# Fitting a minibinder to an EFTu/EF1A C-terminal domain

How can a small helical protein cover a surface where greasy side chains sit among hydroxyl groups, exposed backbone and charges of both signs? Burying hydrocarbon is favorable, but a polar group stripped of water needs a new partner. The target posing this problem is a Paenibacillus protein containing a translation elongation factor EFTu/EF1A C-terminal domain.

Target sequence: MLLLTASISYENVPFNISVKMRPSIDFGNGFSYSGIITPADKIEMFIMNKWYTVDINMFTVDEEVFGSISEMVKKGCIFKMKAGNNVVGRGRIIDFLFIQ

Starting binder, 94 residues: SEEELKEIAKEGFRRGQASYRRYREARRQGKFPPDTLEDLDEEVDEDVELDLSLLEDEPAASFIYTQMQAYMWQQGVPPQDYDTLIEVLEEAVQ

Structure prediction before any mutation:
């Protein structure tokens, strides 16, 4: 499992997003991986175009998958948040930890 | 409508399940594909039984739920929380 600490902002959506929404995370390779978001502050909704510090649990990123994306999973790297083909936001990696 | 939501969620799960099974097969063959690569416009066999027990495995649940949300969003349904989607699915499959 890949655990990110990141700064994120939802953009280009017609409404505020529940913190329980699980976007796809795209590190720039064109393929997306599921992310479970936990905000640092106790909030229920993300306000659009505001930046939030969050943890992201990526349960589908095992050792082999992490090996294929490791060049893109680095501090300061930018990622897209997606719902299918729709880019719904972006983020920046603050820190990461791969947990077996 | 409630009935439309149930049908859209059921189709989203069917698509997510089919995509997850293709992903698992590729992994079994020693391939390491991305876990969310799917054309949401691709047709899926409507005869495929929905296996909600897949949601008991955290990686499978994460994969399938993300696909469901993406499909439902494409169909004009706003993002739903996980617990709400599971409840809707359980009602839709009886």
């Amino acid at each position: 499992m890949l655990l990110l600490t990141a700064s994120i902002s939802y953009e280009n959506v017609p409404f505020n997003i529940s913190v329980k929404m699980r976007p796809s995370i795209d590190f720039g390779n064109g393929f997306s991986y599921s992310g479970i978001i936990t905000p640092a502050d106790k909030i229920e909704m993300f306000i659009m175009n505001k930046w939030y510090t969050v943890d992201i649990n990526m349960f589908t990123v095992d050792e082999e998958v992490f090996g294929s994306i490791s060049e893109m999973v680095k501090k300061g790297c930018i990622f897209k948040m997606k719902a299918g083909n729709n880019v719904v936001g972006r983020g920046r990696i603050i820190d990461f930890l791969f947990i077996q | 409508s409630e009935e439309e939501l149930k049908e859209i969620a059921k189709e989203g799960f069917r698509r997510g399940q089919a995509s997850y099974r293709r992903y698992r097969e590729a992994r079994r063959q020693g391939k390491f594909p991305p876990d969310t690569l799917e054309d949401l416009d691709e047709e899926v066999d409507e005869d495929v039984e929905l296996d909600l027990s897949l949601l008991e495995d955290e990686p499978a649940a994460s994969f399938i739920y993300t696909q469901m949300q993406a499909y439902m969003w494409q169909q004009g349904v706003p993002p739903q929380d996980y617990d709400t989607l599971i409840e809707v699915l359980e009602e839709a499959v009886q």

All structures here, and all verdicts on stronger, weaker or unchanged binding, are computed rather than measured. Each variant is built from and compared with the template, the best design so far. Target residues are always identified as such, and all others belong to the binder.

## L37Q

Q: Leu37 lies in a loop and has no steady contact with the target. Would the L37Q variant bind better or worse than the template?

A: Neither; predicted binding is about the same, and the template stays. Gln37 also finds no lasting partner, which may be why trading hydrocarbon for an amide matters little.

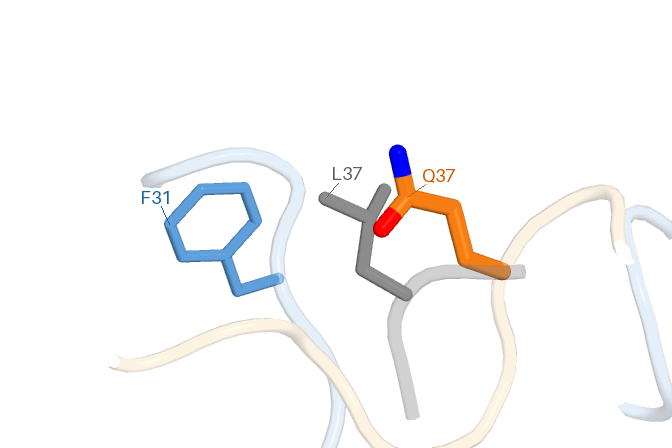
L37Q near target Phe31, with the old side chain gray, the new one orange and the target's residues blue. Throughout, dashed lines are the polar contacts of just the one model drawn; the discussion ignores those that don't recur across predictions.

## Q69R, D81L and Y82R

Q: Gln69 in helix 3 grazes target Met21 and Arg22, loop residue Asp81 rests against target Lys20, and Tyr82 in helix 4 meets target Arg22. What happens to binding with Q69R, D81L and Y82R?

A: Predicted binding falls sharply, and no reliable bound arrangement emerges. Adding arginines and removing an acid beside a positive patch plausibly causes repulsion, though no single replacement can be blamed.

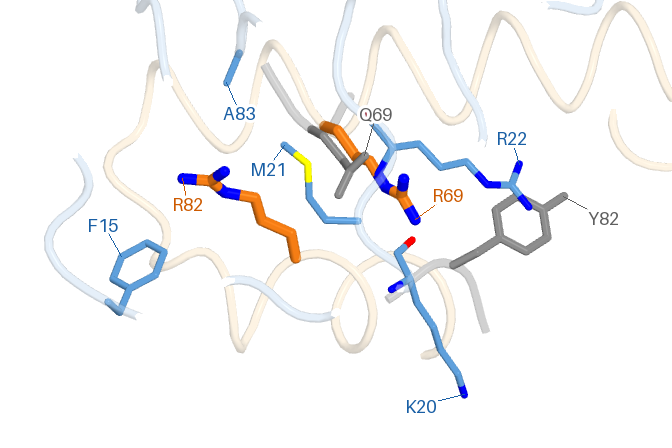
Y82R and Q69R laid onto the template's pose, near target Lys20, Met21 and Arg22.

## Q69E

Q: Gln69 makes only glancing contact with target Met21 and Arg22. In the model, does Q69E tighten or loosen the complex?

A: It tightens the modelled complex, and this variant becomes the template. Glu69 settles against target Met21. An acid of glutamine's size probably suits the positive charge of nearby target Arg22, although no salt bridge appears in this structure.

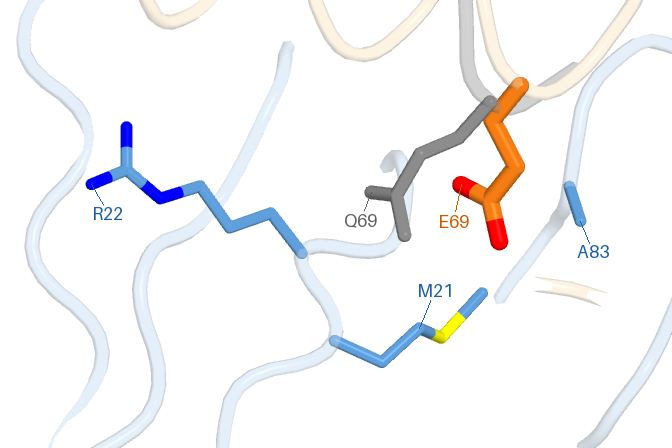
Q69E with target Met21, Arg22 and Ala83.

## D81P

Q: Asp81, in the loop before helix 4, leans on target Lys20. Would D81P bind better or worse than the template?

A: Better, by prediction, and it is carried forward. Pro81 has no steady target contact, but Glu69 now forms a salt bridge with target Arg22, Thr36 hydrogen-bonds to target Ser24, and Ser62 meets target Phe59. Pro34 leaves target Phe31, and Thr66 loses its hydrogen bond to target Ser34. Proline restricts the backbone, so it may help by positioning other residues.

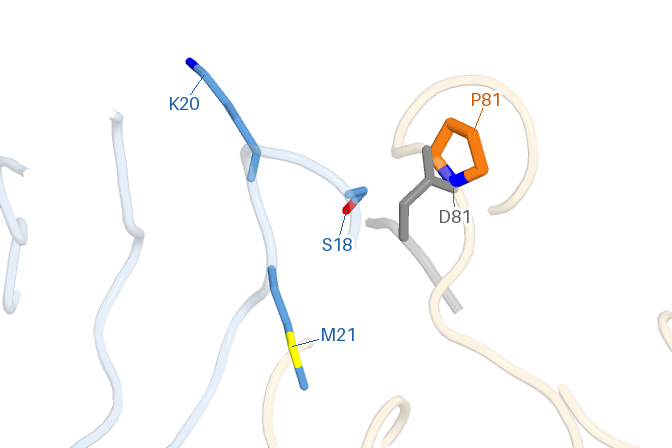
D81P with target Ser18, Lys20 and Met21.

## D35N and W73F

Q: Loop residue Asp35 hydrogen-bonds to target Ser32, Ser34 and Thr60. Trp73 in helix 3 covers target Val13, Phe15, Met21, Ala83 and Val88. How does binding respond to D35N with W73F?

A: Computed binding decreases greatly. Asn35 shifts to target Gly30, Phe31 and Ser32, while Phe73 keeps most of the hydrophobic patch but misses target Met21. The rearranged polar network, the smaller ring or both could be responsible.

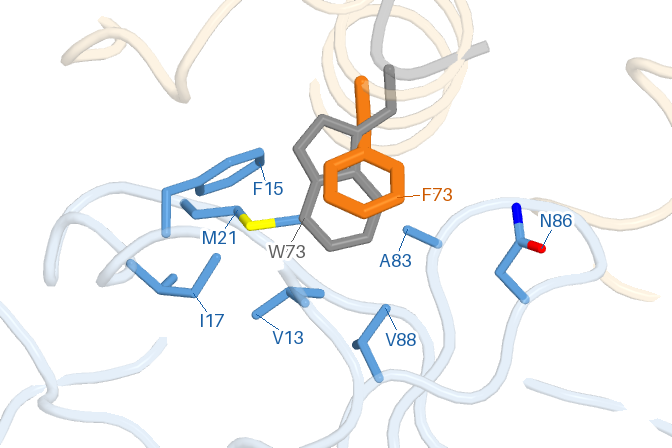
W73F with target Val13, Phe15, Met21, Ala83 and Val88.

## F32Y and P59H

Q: Loop residue Phe32 lies against target Glu64 and Val65, and Pro59 in helix 3 against target Phe59 and Thr60. Do F32Y and P59H tighten or loosen the complex?

A: They loosen the modelled complex considerably, leaving no dependable placement for the binder. Both add bulk and polarity where the fit may be close, but there are no trustworthy contacts to confirm this explanation.

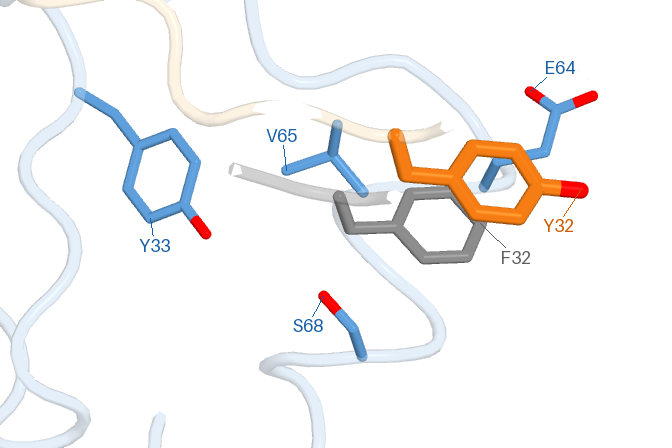
F32Y with target Tyr33, Glu64, Val65 and Ser68.

## F63E

Q: Phe63 in helix 3 just brushes target Ser34 and Thr60. Would F63E bind better or worse than the template?

A: Far worse, in the prediction. Glu63 only skims target Ser34. Tyr23 gains a hydrogen bond to the backbone of target Thr60, but Asp35 loses its backbone bond to target Ser32 and its contact with target Tyr33, and Pro34 leaves target Ser32. The cost seems indirect, tied to how this particular template's loop sits.

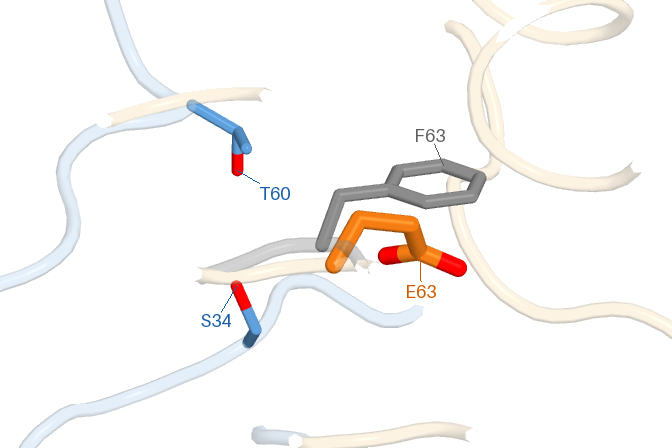
F63E with target Ser34 and Thr60.

## W73I

Q: Trp73 spans target Val13, Phe15, Met21, Ala83 and Val88. What happens to binding with W73I?

A: Predicted binding decreases. Ile73 no longer reaches target Val13 or Val88, and Glu69 loses its salt bridge to target Arg22, though Asp83 gains one to target Lys20. Hydrophobicity alone appears insufficient, as this wide patch probably rewards tryptophan's broad ring system.

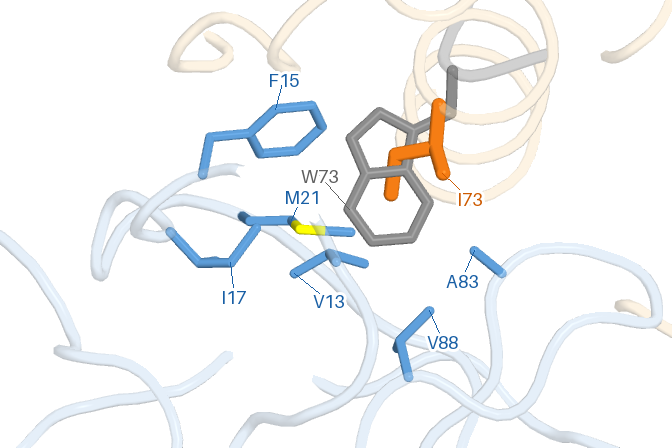
W73I with target Val13, Phe15, Ile17, Met21, Ala83 and Val88.

## E58I

Q: Glu58 in helix 3 rests on target Phe59. In the model, does E58I tighten or loosen the complex?

A: It loosens the modelled complex. Ile58 still touches the same ring, so that contact does not explain the result. A β-branched residue may unsettle the helix locally, which would fit neighboring Pro59 losing contact with target Thr60.

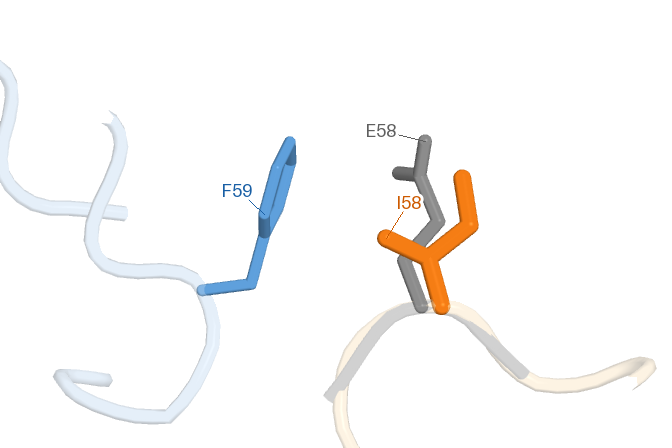
E58I with target Phe59.

## D35E, E38N and Y82D

Q: Asp35 bonds to target Ser32, Ser34 and Thr60, loop residue Glu38 grazes target Asn85, and Tyr82 lies against target Lys20 and Arg22. Would a variant with D35E, E38N and Y82D bind better or worse?

A: It is predicted to bind better and becomes the template. Glu35 keeps the bonds to target Ser32 and Thr60 but not to target Ser34, and Asn38 still only grazes target Asn85. Asp82 stays against target Lys20 and forms a salt bridge with target Arg22. That charge pairing plausibly helps, but the gain belongs to the replacements as a set.

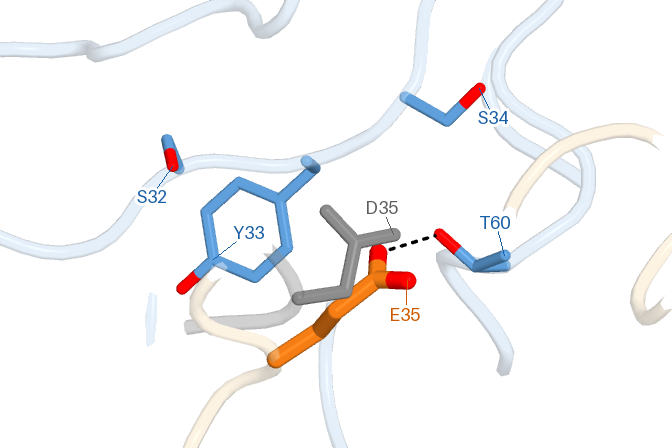
D35E with target Ser32, Tyr33, Ser34 and Thr60.

## L37N

Q: In this template, Leu37 touches target Ser24. What does L37N do to binding?

A: Predicted binding stays about the same, so the template keeps leucine. Asn37 instead contacts target Gly84 and hydrogen-bonds to its backbone, apparently exchanging one modest interaction for another.

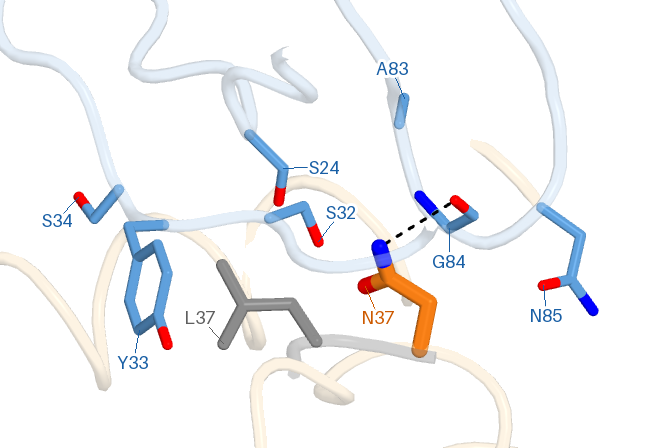
L37N with target Ser24, Gly84 and Asn85.

## K31E and F63E

Q: Loop residue Lys31 has no persistent target contact, and Phe63 brushes target Ser34 and Thr60. Do K31E and F63E together tighten or loosen the complex?

A: They tighten the modelled complex greatly, and both are carried forward. Neither glutamate gains a direct contact. Instead, Tyr23 in helix 1 settles against target Thr60 and Val65 and hydrogen-bonds to the former's backbone. Glu35 releases target Tyr33 and Thr60, and Pro34 leaves target Phe31.

F63E alone is harmful on the earlier template, so context evidently matters. K31E, the intervening replacements at 35, 38 and 82, or both may make the rearrangement worthwhile.

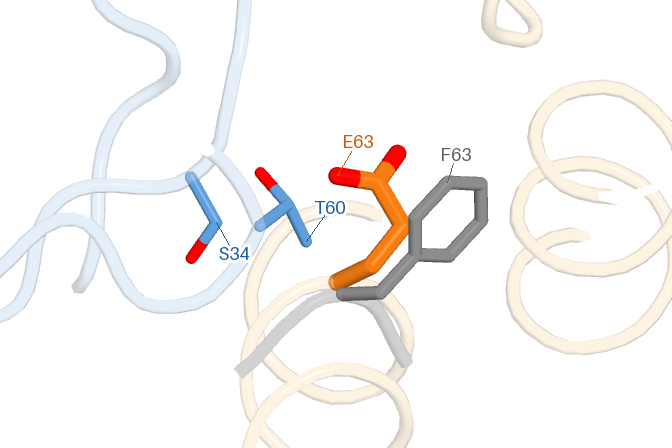
F63E beside target Ser34 and Thr60.

## F32H, N38S and P59M

Q: Phe32 touches target Glu64 and Val65, and Pro59 touches target Phe59 and Thr60. Asn38 now hydrogen-bonds to target Ser32 and pairs backbones with target Asn85. Would a variant with F32H, N38S and P59M bind better or worse?

A: Far worse, the model predicts. His32 scarcely reaches target Glu64, Ser38 loses the hydrogen bonds, and Met59 retains only target Thr60. Tyr23 also loses packing. Several neighboring supports seem to weaken together, and their shares cannot be separated.

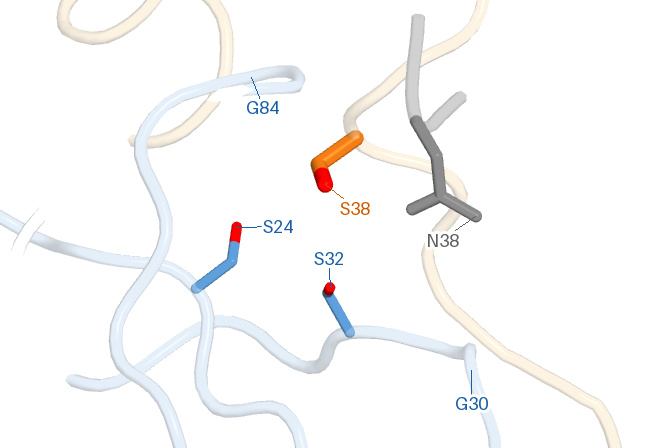
N38S with target Ser24, Gly30, Ser32 and Gly84.

## Y65F and A70L

Q: In helix 3, Tyr65 lies against target Arg22 and Ala70 against target Ala83. What happens to binding with Y65F and A70L?

A: Predicted binding drops steeply, and the binder cannot be placed with confidence. Leucine may crowd a space suited to a methyl group, or the tyrosine hydroxyl may matter beside the arginine. Neither is tested alone.

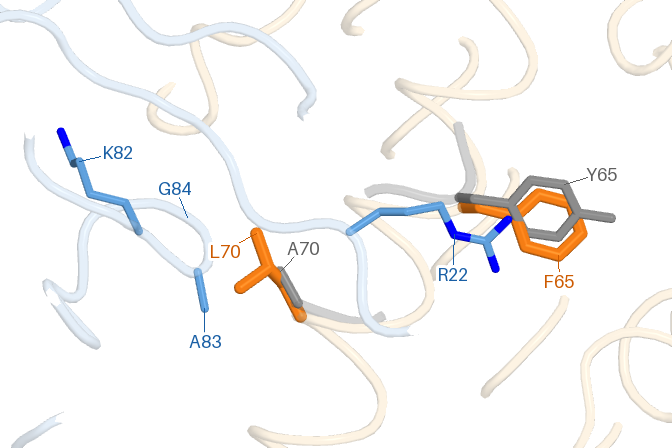
A70L and Y65F laid onto the template's pose, near target Arg22, Lys82, Ala83 and Gly84.

## E35D

Q: Glu35 now only skims target Phe31. Does E35D, which restores the starting residue, tighten or loosen the complex?

A: It loosens the modelled complex greatly. Asp35 presses against target Phe31 and the binder shifts. Tyr23 and Pro34 lose interactions with target Tyr33, and Asn38 loses its hydrogen bond to target Ser32. Charge is unchanged, so the shorter side chain probably fits the present loop arrangement poorly.

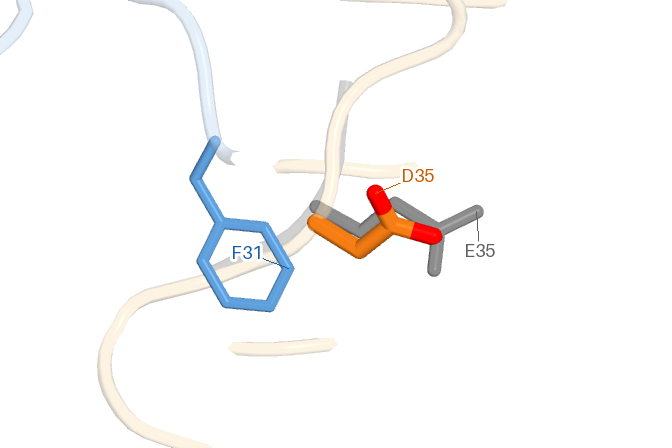
E35D with target Phe31.

## F32M, E58A and E69S

Q: Phe32 meets target Glu64 and Val65, Glu58 meets target Phe59, and Glu69 touches target Met21 while bonding to both the backbone and the charged group of target Arg22. Would a variant with F32M, E58A and E69S bind better or worse?

A: Much worse, by prediction. Met32 and Ala58 keep the same partners, while Ser69 retains the backbone hydrogen bond but loses the salt bridge and target Met21. Pro33 also leaves target Ser68 and Ile69. The missing charge pair is a likely contributor, though the other replacements may share the cost.

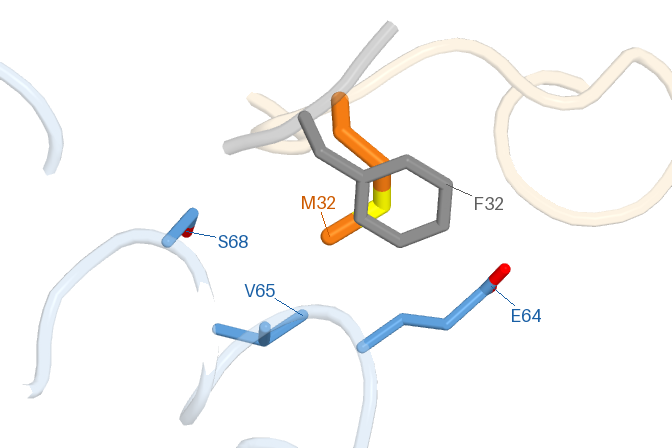
F32M with target Glu64, Val65 and Ser68.

## P33L and E63D

Q: Loop residue Pro33 nestles against target Phe31, Ser68 and Ile69, while Glu63 lightly touches target Ser34 and Thr60. How does binding respond to P33L with E63D?

A: Computed binding decreases sharply, with no credible docked structure. Losing proline may relax the loop, and aspartate suits a helix less well than glutamate does. Either could contribute.

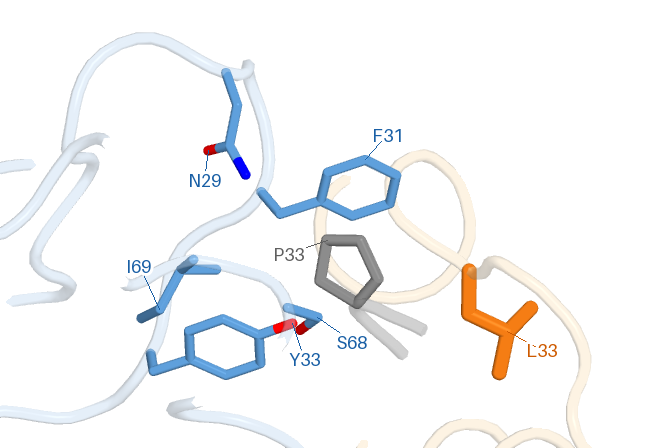
P33L laid onto the template's pose, near target Phe31, Tyr33, Ser68 and Ile69.

## What this target wants from a binder

The best design is the variant that adds K31E and F63E to Q69E, D81P, D35E, E38N and Y82D. It is predicted to bind far better than the starting design, with a confidently modelled interface.

Final sequence: SEEELKEIAKEGFRRGQASYRRYREARRQGEFPPETLNDLDEEVDEDVELDLSLLEDEPAASEIYTQMEAYMWQQGVPPQPDDTLIEVLEEAVQ

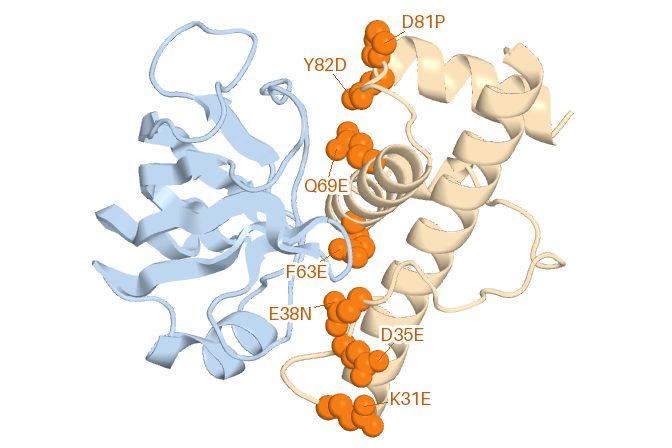
The whole final complex, with the target pale blue, the binder pale orange and side chains that differ from the start as orange spheres.

The predictions favor a broad aromatic side chain at 73, where tryptophan covers target Val13, Phe15, Ile17, Met21, Ala83 and Val88, flanked by small Ala70 and by Pro79. They favor acids at 69 and 82 to pair with target Arg22, which Tyr65 also contacts. Arg27, never varied, supplies the opposite charge for target Asp62 and Glu64. Along helix 3, the hydroxyl-bearing Ser62 and Thr66, also unvaried, hydrogen-bond to target Ser34, while Glu58 and Pro59 rest on target Phe59.

Around target Tyr33 and the target helix containing Val65, the favored design presents the rings of Tyr23, Phe32, Pro33 and Pro34, with Thr36 and Asn38 bonding to nearby target Ser32. Pro81, Glu35 and the combination of Glu31 and Glu63 appear to help indirectly, so their value may not transfer to another template. Position 37 tolerates amides.

The predictions disfavor isoleucine at 58 or 73 and a shorter acid at 35 in the final loop. On the less specific evidence of combined replacements, they also argue against positive charge near target Arg22, extra bulk at 70, and replacing the rings at 32, 33 and 59.